A binder for this Bacteroides acyltransferase faces a chemically mixed surface. The site is built from loops in which acidic and basic side chains sit close together, interspersed with tyrosines and small polar groups, so a charge that suits one target residue may repel its neighbor. Every structure and outcome here comes from computation, not from an assay.

Target sequence: MRKFLLLYSYLLSWLKGINVIILARCAYPEVYIDCRAYFSINSWKNLSIGRRSYVGAYTTLMVVDDPLGKLGKAALFIGRDTYIGEWNNLRAGGGKISIGNNVLISQHVSIIASGHLIEKDKLIALQPWTIDKNGVSIGDDVWIGANSVILPGVIIGRGAVIGAGSIVTKNVPEYAVVAGNPAHIIKYRI

Starting nanobody (VHH): QVQLVESGGGSVQAGGSLRLSCAASGNTYRIYALGWFRQAPGKEREGVAALTTSDQDTYYADSVKGRFTVSLDNAKNTVYLQMNSLKPEDTALYYCAARLPPGFRSVLSVGAYNYWGQGTQVTVSA

The two are predicted to dock like this:
Amino acid sequence: MRKFLLLYSYLLSWLKGINVIILARCAYPEVYIDCRAYFSINSWKNLSIGRRSYVGAYTTLMVVDDPLGKLGKAALFIGRDTYIGEWNNLRAGGGKISIGNNVLISQHVSIIASGHLIEKDKLIALQPWTIDKNGVSIGDDVWIGANSVILPGVIIGRGAVIGAGSIVTKNVPEYAVVAGNPAHIIKYRI
Amino acid sequence: QVQLVESGGGSVQAGGSLRLSCAASGNTYRIYALGWFRQAPGKEREGVAALTTSDQDTYYADSVKGRFTVSLDNAKNTVYLQMNSLKPEDTALYYCAARLPPGFRSVLSVGAYNYWGQGTQVTVSA
Repeated sequence: MRKFLLLYSYLLSWLKGINVIILARCAYPEVYIDCRAYFSINSWKNLSIGRRSYVGAYTTLMVVDDPLGKLGKAALFIGRDTYIGEWNNLRAGGGKISIGNNVLISQHVSIIASGHLIEKDKLIALQPWTIDKNGVSIGDDVWIGANSVILPGVIIGRGAVIGAGSIVTKNVPEYAVVAGNPAHIIKYRI
Repeated sequence: QVQLVESGGGSVQAGGSLRLSCAASGNTYRIYALGWFRQAPGKEREGVAALTTSDQDTYYADSVKGRFTVSLDNAKNTVYLQMNSLKPEDTALYYCAARLPPGFRSVLSVGAYNYWGQGTQVTVSA
């Protein structure tokens, strides 16, 4: 009896995953979505992906409102002709992520819209999401190198380049080339 | 599926001109870039010219800059290659190709293209 219930539960979970991908491809017929992409979305109306964009295998797109309702609606906006490679983690939890047109996001990039409060005398897991550093904005013609992390509250200007392995904690000016942990300006595009 | 049909090939004397056409059909709304490639006998296929469909940014191989012009008629889903000042070295089978998603590969890289036409022969005599 228990083995059949576990198998049935497993099959149902697998069928639900297939449904999500079919729904995503139907909603975005002009977008290339790898069948191994993962969607964690509470409200599909708050997801927008522009024409000819690409979502690679094992990339997570998350749009989840703050369960306490204190933050605004979560949203993920991706422009047209934007390449999102493999194994990326785009987490619009309790906040907005906006990505422009003609953006190149390599592999293993994390973009994080919110974080937990870290007060010393409370378990972090029981602390709510932060209000003060929330959301991420990425302009057009940006290149984000592999293994980079974009922290909450960051604005990346048009034409910026984020070097591979960078931890971006502060705003990046238009056409700046940044790298490092924490990321700093190396030069500007000419 | 995307289908591509080239036309306009032929024979011409050195210094002459030809205009190649490529009509795209099928799921054309997904095409990120359209390109022209060529393959001479005994050589590998190489990129000649390309453009992006939305912004119509153009890219040219160094060997053809200033002589060839790529353009797109969105209403007809047709990409053109105007070839001026033709040289015997331009003799090749010319292919139209469509690149569906953007990516990191050069817009003139053969490996970046998903759909290919049958090709049209261009022969330039001395």

Residues are numbered sequentially along each chain, without an antibody scheme. In the starting model, the binder's CDR1 lays Y29, R30 and Y32 against target E30, Y32 and D81, respectively. In CDR2, S54 hydrogen-bonds to target R52, while D55 engages target R80 and N102. In CDR3, L100, P101 and P102 cover target Y32, Y54, D81 and Y83, and F104 rests on target Y83, L104, S106 and W143.

Each round mutates the template, meaning the best design so far, and is compared with it. All mutations are in the binder.

## Round 1: R30V+I31V+Y32F

The predicted verdict on R30V+I31V+Y32F is an impaired binder. In the template, R30 lies against target Y32 and makes a backbone hydrogen bond with it, I31 grazes target R52, and the binder's Y32 rests on target D81. The mutations shorten two side chains and remove a hydroxyl from the third. The variant cannot be placed reliably on the target, and no one mutation can be blamed. The starting design remains the template.

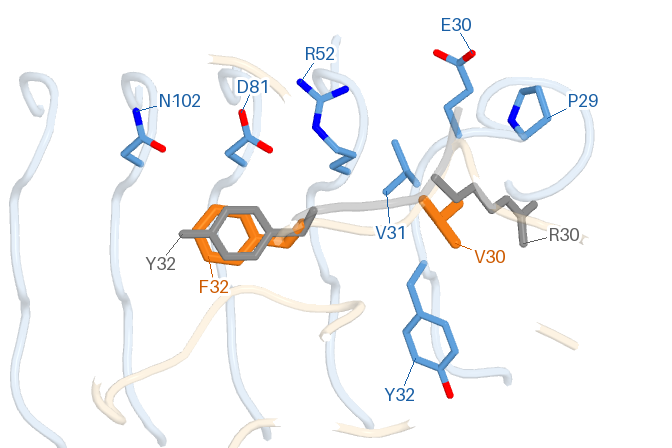
R30V and Y32F near target E30, Y32, R52 and D81, with old side chains gray, new ones orange and target residues blue. Only one of the repeated predictions is pictured each time, with dashes for its possible hydrogen bonds; some don't hold up in repeat predictions, and the text doesn't count them.

## Round 2: Y29R

Y29R is a predicted improvement on the template. The tyrosine only leans on target E30, whereas arginine keeps that contact and adds a salt bridge. The new positive charge also comes close to target R51, but pairing with the acid seems to outweigh that repulsion. Elsewhere, the binder's S54 settles against target R80. Y29R is carried forward.

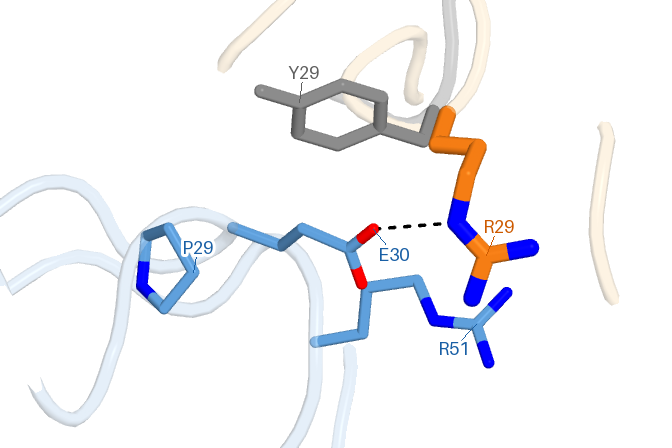
Y29R with target P29, E30 and R51.

## Round 3: G103R

G103R, in CDR3, strongly disfavors binding in the model. The glycine only brushes target Y83 and L104, and with arginine there, no dependable complex emerges. A light contact need not mean spare room: glycine may allow a close approach, or a backbone turn, that a larger residue cannot match. G103 stays.

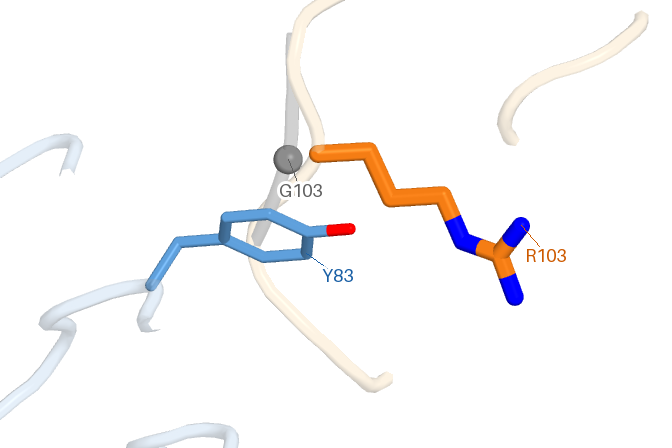
G103R beside target Y83.

## Round 4: I31D

In this model, I31D appears to leave the binder much worse at binding the target. Isoleucine has only a glancing contact with target R52, and although an acid might seem a natural partner for that arginine, the variant's position becomes uncertain. The contacts do not explain this. A short, charged side chain may be costly to bury or may unsettle CDR1. The mutation is dropped.

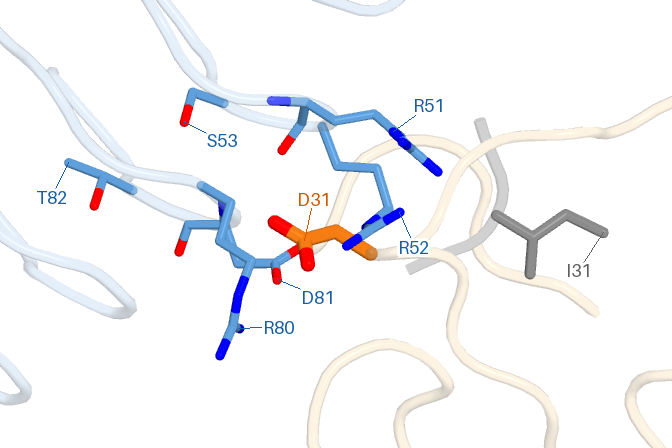
I31D laid onto the template's pose, near target R51, R52, R80 and D81.

## Round 5: R29D

For R29D, the computed verdict is a severely impaired binder. The salt bridge between R29 and target E30 gives way to a pairing of two acids, and no convincing arrangement is found. Repulsion is the likely cause, and nearby target R51 apparently offers no rescue. The template keeps R29.

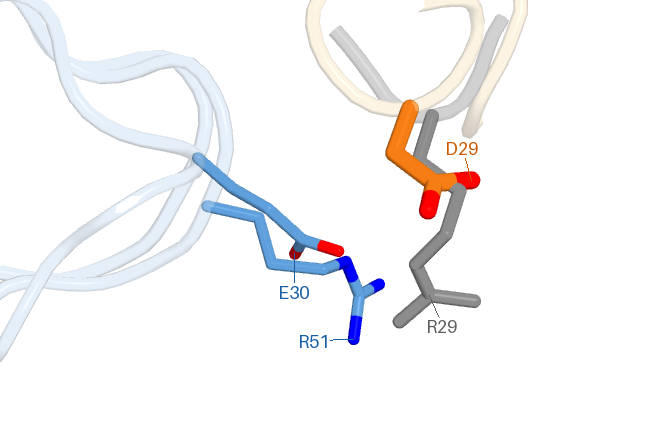
R29D with target E30 and R51.

## Round 6: F104S

F104S is a predicted regression from the template. The phenyl ring spans target Y83, L104, S106 and W143, while serine makes just a faint contact with target L104. The binder's P102 gains contact with target Y83, but its S54 no longer rests on target R80. Serine is probably too short to reach across this patch, and F104 is retained.

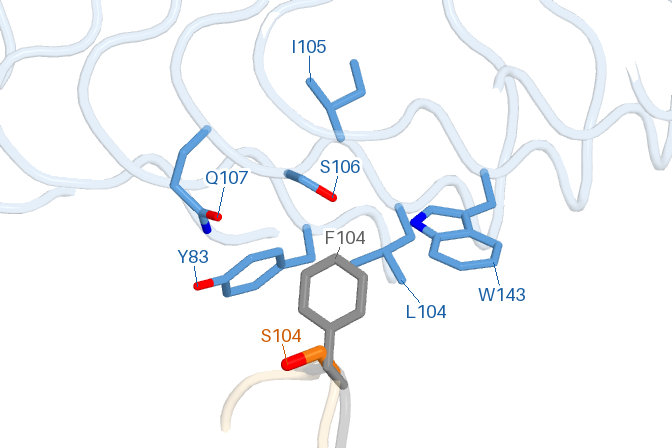
F104S among target Y83, L104, S106, Q107 and W143.

## Round 7: R30M

R30M has an essentially neutral influence on modelled binding. Methionine preserves both the contact and the backbone hydrogen bond with target Y32, and also lies against target E30. This suggests that, in this template, a long, flexible side chain serves at position 30 with or without a charge. With nothing gained, R30 stays.

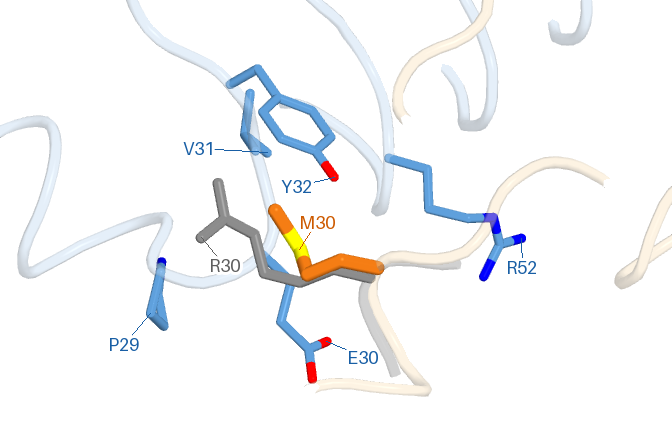
R30M near target E30, Y32 and R52.

## Round 8: R30Y

R30Y appears, in the model, to make the binder far worse at engaging the target. Where arginine fits against target Y32, tyrosine leaves the complex poorly defined. Since methionine is tolerated, lost charge is an unlikely explanation. More plausibly, a broad, rigid ring cannot follow the path of a slender chain. The template is unchanged.

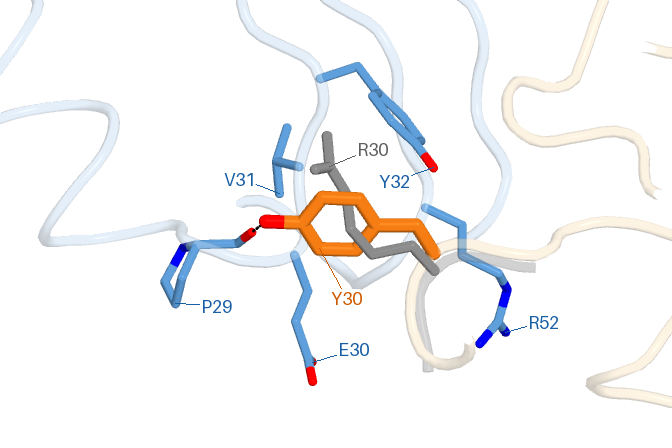
R30Y near target P29, E30, Y32 and R52.

## Round 9: D55E+P101L+G103T

The prediction for D55E+P101L+G103T is a badly impaired binder. The template's D55 forms a salt bridge with target R80 and a hydrogen bond with target N102, P101 lies on target Y32 and Y54, and G103 skims target Y83 and L104. The variant has no trustworthy placement. Losing the glycine is a suspect after round 3, but the longer acid or the leucine could also contribute. None is kept.

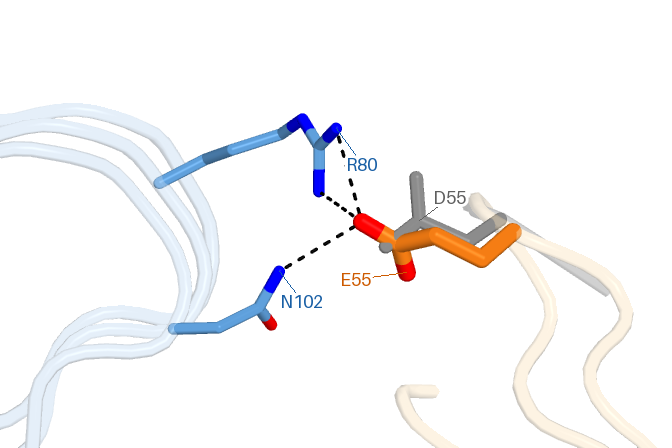
D55E with target R80 and N102.

## Round 10: S54G

S54G registers as a computed improvement on the template. Serine hydrogen-bonds to target R52 and R80 and rests against the latter, whereas glycine only grazes those arginines and target D81. Meanwhile, the binder's P102 gains contact with target Y83. The local contacts alone do not account for the result, though removing the side chain may let the loops seat more comfortably. Hydrogen bonds to exposed groups can be worth little, because water makes them too. G54 joins R29 in the template.

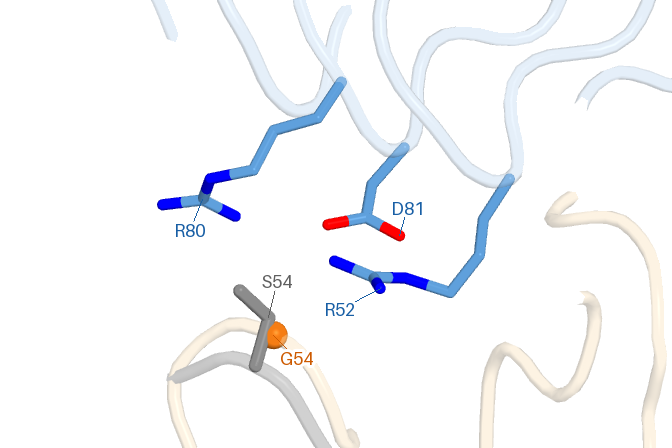
S54G with target R52, R80 and D81.

## Round 11: L100I+P101E+P102A

Together, L100I+P101E+P102A heavily disfavor predicted binding. In the current template, L100 just reaches target R52, P101 sits on target Y54, and P102 covers target D81 and Y83. The model cannot settle on a complex for the variant. Replacing both prolines may loosen CDR3 as well as remove contact surface, but the individual effects cannot be separated. All three mutations are discarded.

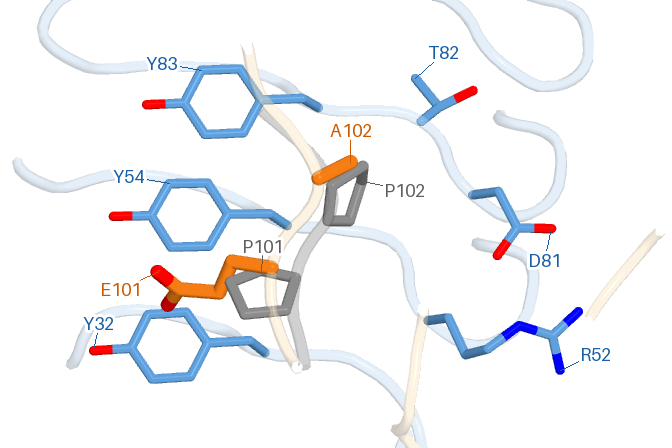
P101E and P102A laid onto the template's pose, near target Y32, Y54, D81 and Y83.

## Round 12: R29Y+G54S+P101R

In this model, R29Y+G54S+P101R appears to leave the binder far worse at binding. Y29 still touches target E30 and makes a backbone hydrogen bond with target R52, but the salt bridge is gone. S54 again engages target R52 and R80, and R101 lies across target Y32 and Y54, while the binder's R30 loses contact with target E30. Two of these mutations undo earlier gains, so the cost of P101R, if any, is unknown. The template stands.

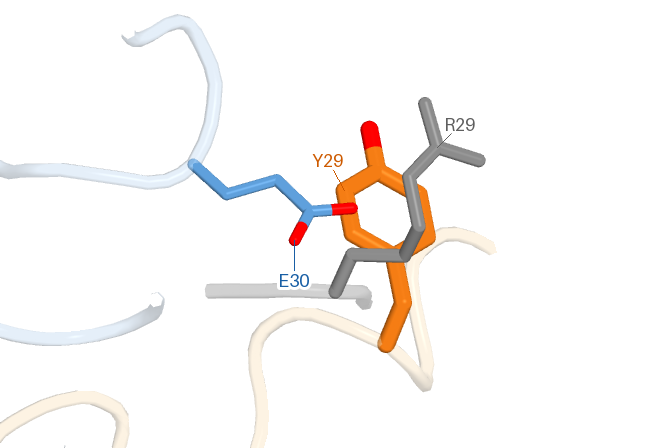
R29Y beside target E30.

## Round 13: R29F

R29F receives the computed verdict of an impaired binder. Phenylalanine maintains contact with target E30 but cannot form arginine's salt bridge. Along with the tyrosine and aspartate comparisons, this suggests that positive charge is what distinguishes R29 in these designs. Arginine stays.

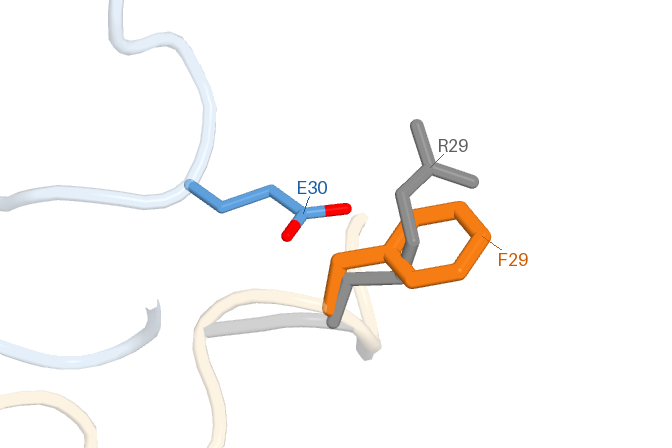
R29F beside target E30.

## Round 14: I31Q+P101N+F104E

I31Q+P101N+F104E is a predicted step up from the template. Q31, like isoleucine, only brushes target R52. N101 keeps proline's contact with target Y54 and adds hydrogen bonds to the backbone of target R52 and S53. E104 gives up the ring's contacts with target L104 and W143, but still lies on target Y83 and hydrogen-bonds to target S106 and Q107. Unlike the serine of round 6, glutamate is long enough to reach these partners.

CDR1 also rearranges. The binder's R30 takes over the salt bridge with target E30, and its R29 leaves that acid and forms a backbone hydrogen bond with target R52. The new polar contacts plausibly explain the gain, but no mutation can be credited alone. All three enter the template.

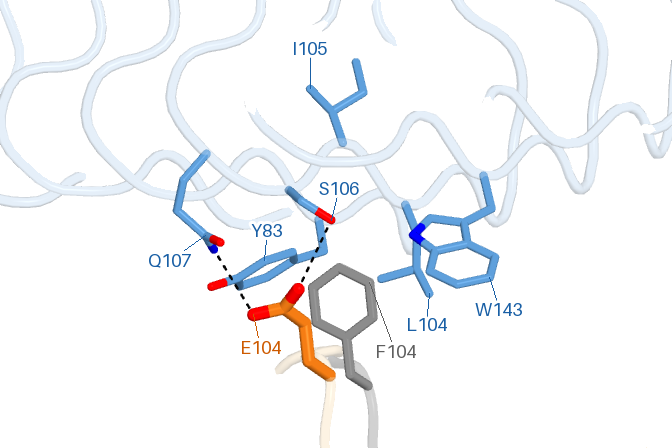
F104E among target Y83, L104, S106, Q107 and W143.

## Round 15: P102E

P102E sharply disfavors binding in the prediction. Proline nestles against target D81, T82 and Y83, and with glutamate the complex is no longer well defined. The mutation probably brings a negative charge up to target D81 while removing a compact ring that restrains the loop. P102 is retained.

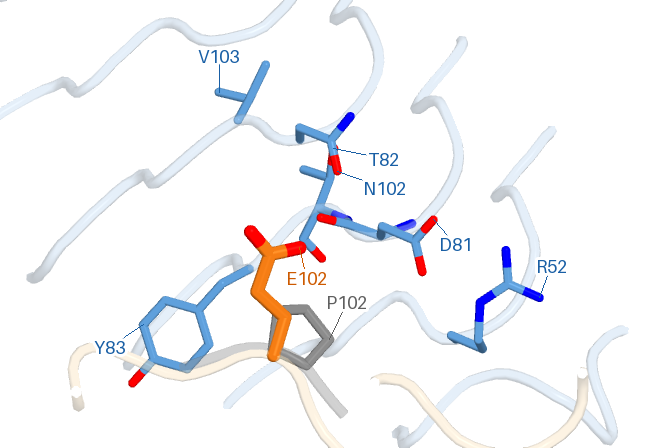
P102E laid onto the template's pose, near target R52, D81, T82 and Y83.

## Round 16: R29W+R30S+P102Y

As modelled, R29W+R30S+P102Y appears to make the binder much poorer at binding. In the template, R29 makes a backbone hydrogen bond with target R52, R30 pairs with target E30, and P102 fits against target D81, T82 and Y83. The variant finds no reliable position. Losing both arginines near the acid and crowding the proline's site are each credible causes, and this round cannot distinguish them. Nothing is carried forward.

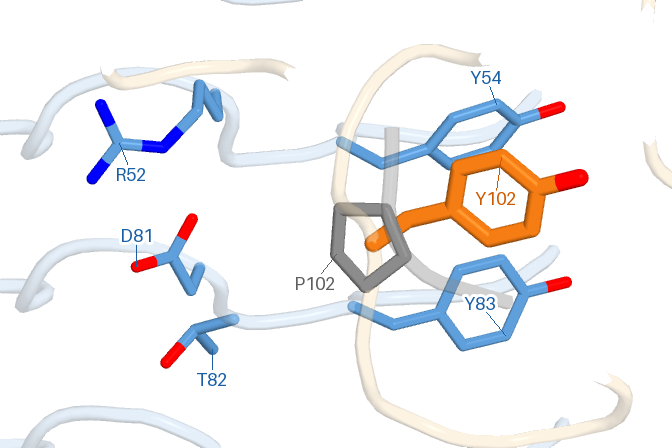
P102Y laid onto the template's pose, near target Y54, D81, T82 and Y83.

## Round 17: G103W

The model's verdict on G103W is a greatly impaired binder. Glycine passes lightly by target Y83 and L104, and tryptophan, like arginine earlier, leaves the binding geometry unresolved. Similar outcomes from such different side chains point to a shortage of space or a need for glycine's backbone freedom. G103 stays.

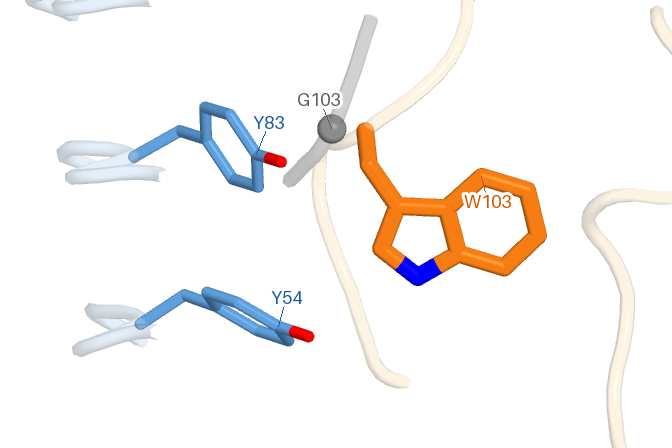
G103W laid onto the template's pose, near target Y54 and Y83.

## Round 18: D55Q

D55Q is a computed regression from the template. Aspartate makes a salt bridge with target R80 and a hydrogen bond with target N102, while the longer, neutral glutamine only skims both. Removing the charge should ease repulsion from nearby target D81, but that seems too little to repay the lost bonds. D55 is kept.

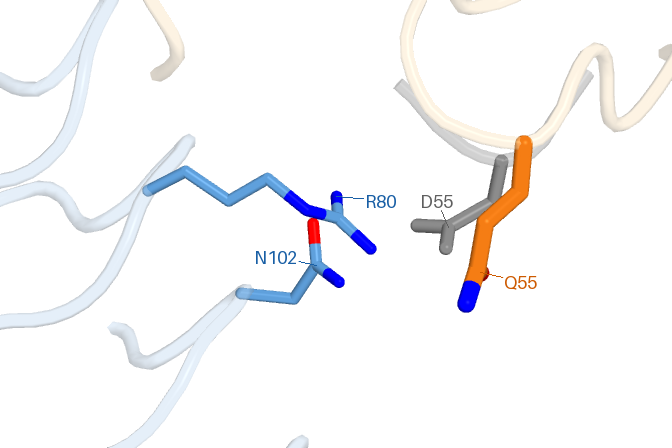
D55Q with target R80 and N102.

## The resulting design

The best design is the template from round 14, carrying Y29R+I31Q+S54G+P101N+F104E. It is predicted to bind far better than the starting nanobody, and its interface is modelled with confidence.

Its sequence: QVQLVESGGGSVQAGGSLRLSCAASGNTRRQYALGWFRQAPGKEREGVAALTTGDQDTYYADSVKGRFTVSLDNAKNTVYLQMNSLKPEDTALYYCAARLNPGERSVLSVGAYNYWGQGTQVTVSA

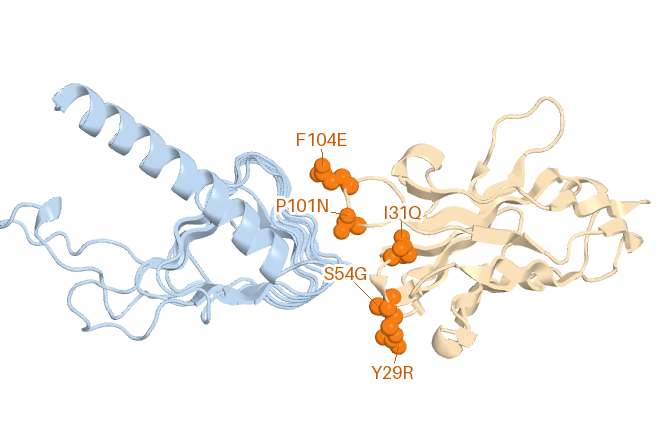
The whole final complex, with the target pale blue, the binder pale orange and side chains that differ from the start as orange spheres.

## What this target wants

The predictions favor two charge pairs: a CDR1 arginine against target E30, and binder D55 against target R80, supported by target N102. Arginine outperforms tyrosine, phenylalanine and aspartate at binder position 29, although R30 holds the salt bridge in the best design. Methionine is tolerated at position 30 only as tested before that handover. The binder's Y32 rests on target D81, but is never varied alone.

In CDR3, the models favor proline at binder position 102, against target D81, T82 and Y83, and a side chain at 104 long enough to reach target Y83. N101 bonding to the backbone of target R52 and S53, and E104 bonding to target S106 and Q107, are favored as a set with Q31. Glycine is preferred to serine at binder position 54, and to bulky residues at 103.

In the binder, the predictions argue against aspartate at 29 or 31, tyrosine at 30, glutamine at 55, glutamate at 102, large side chains at 103 and serine at 104.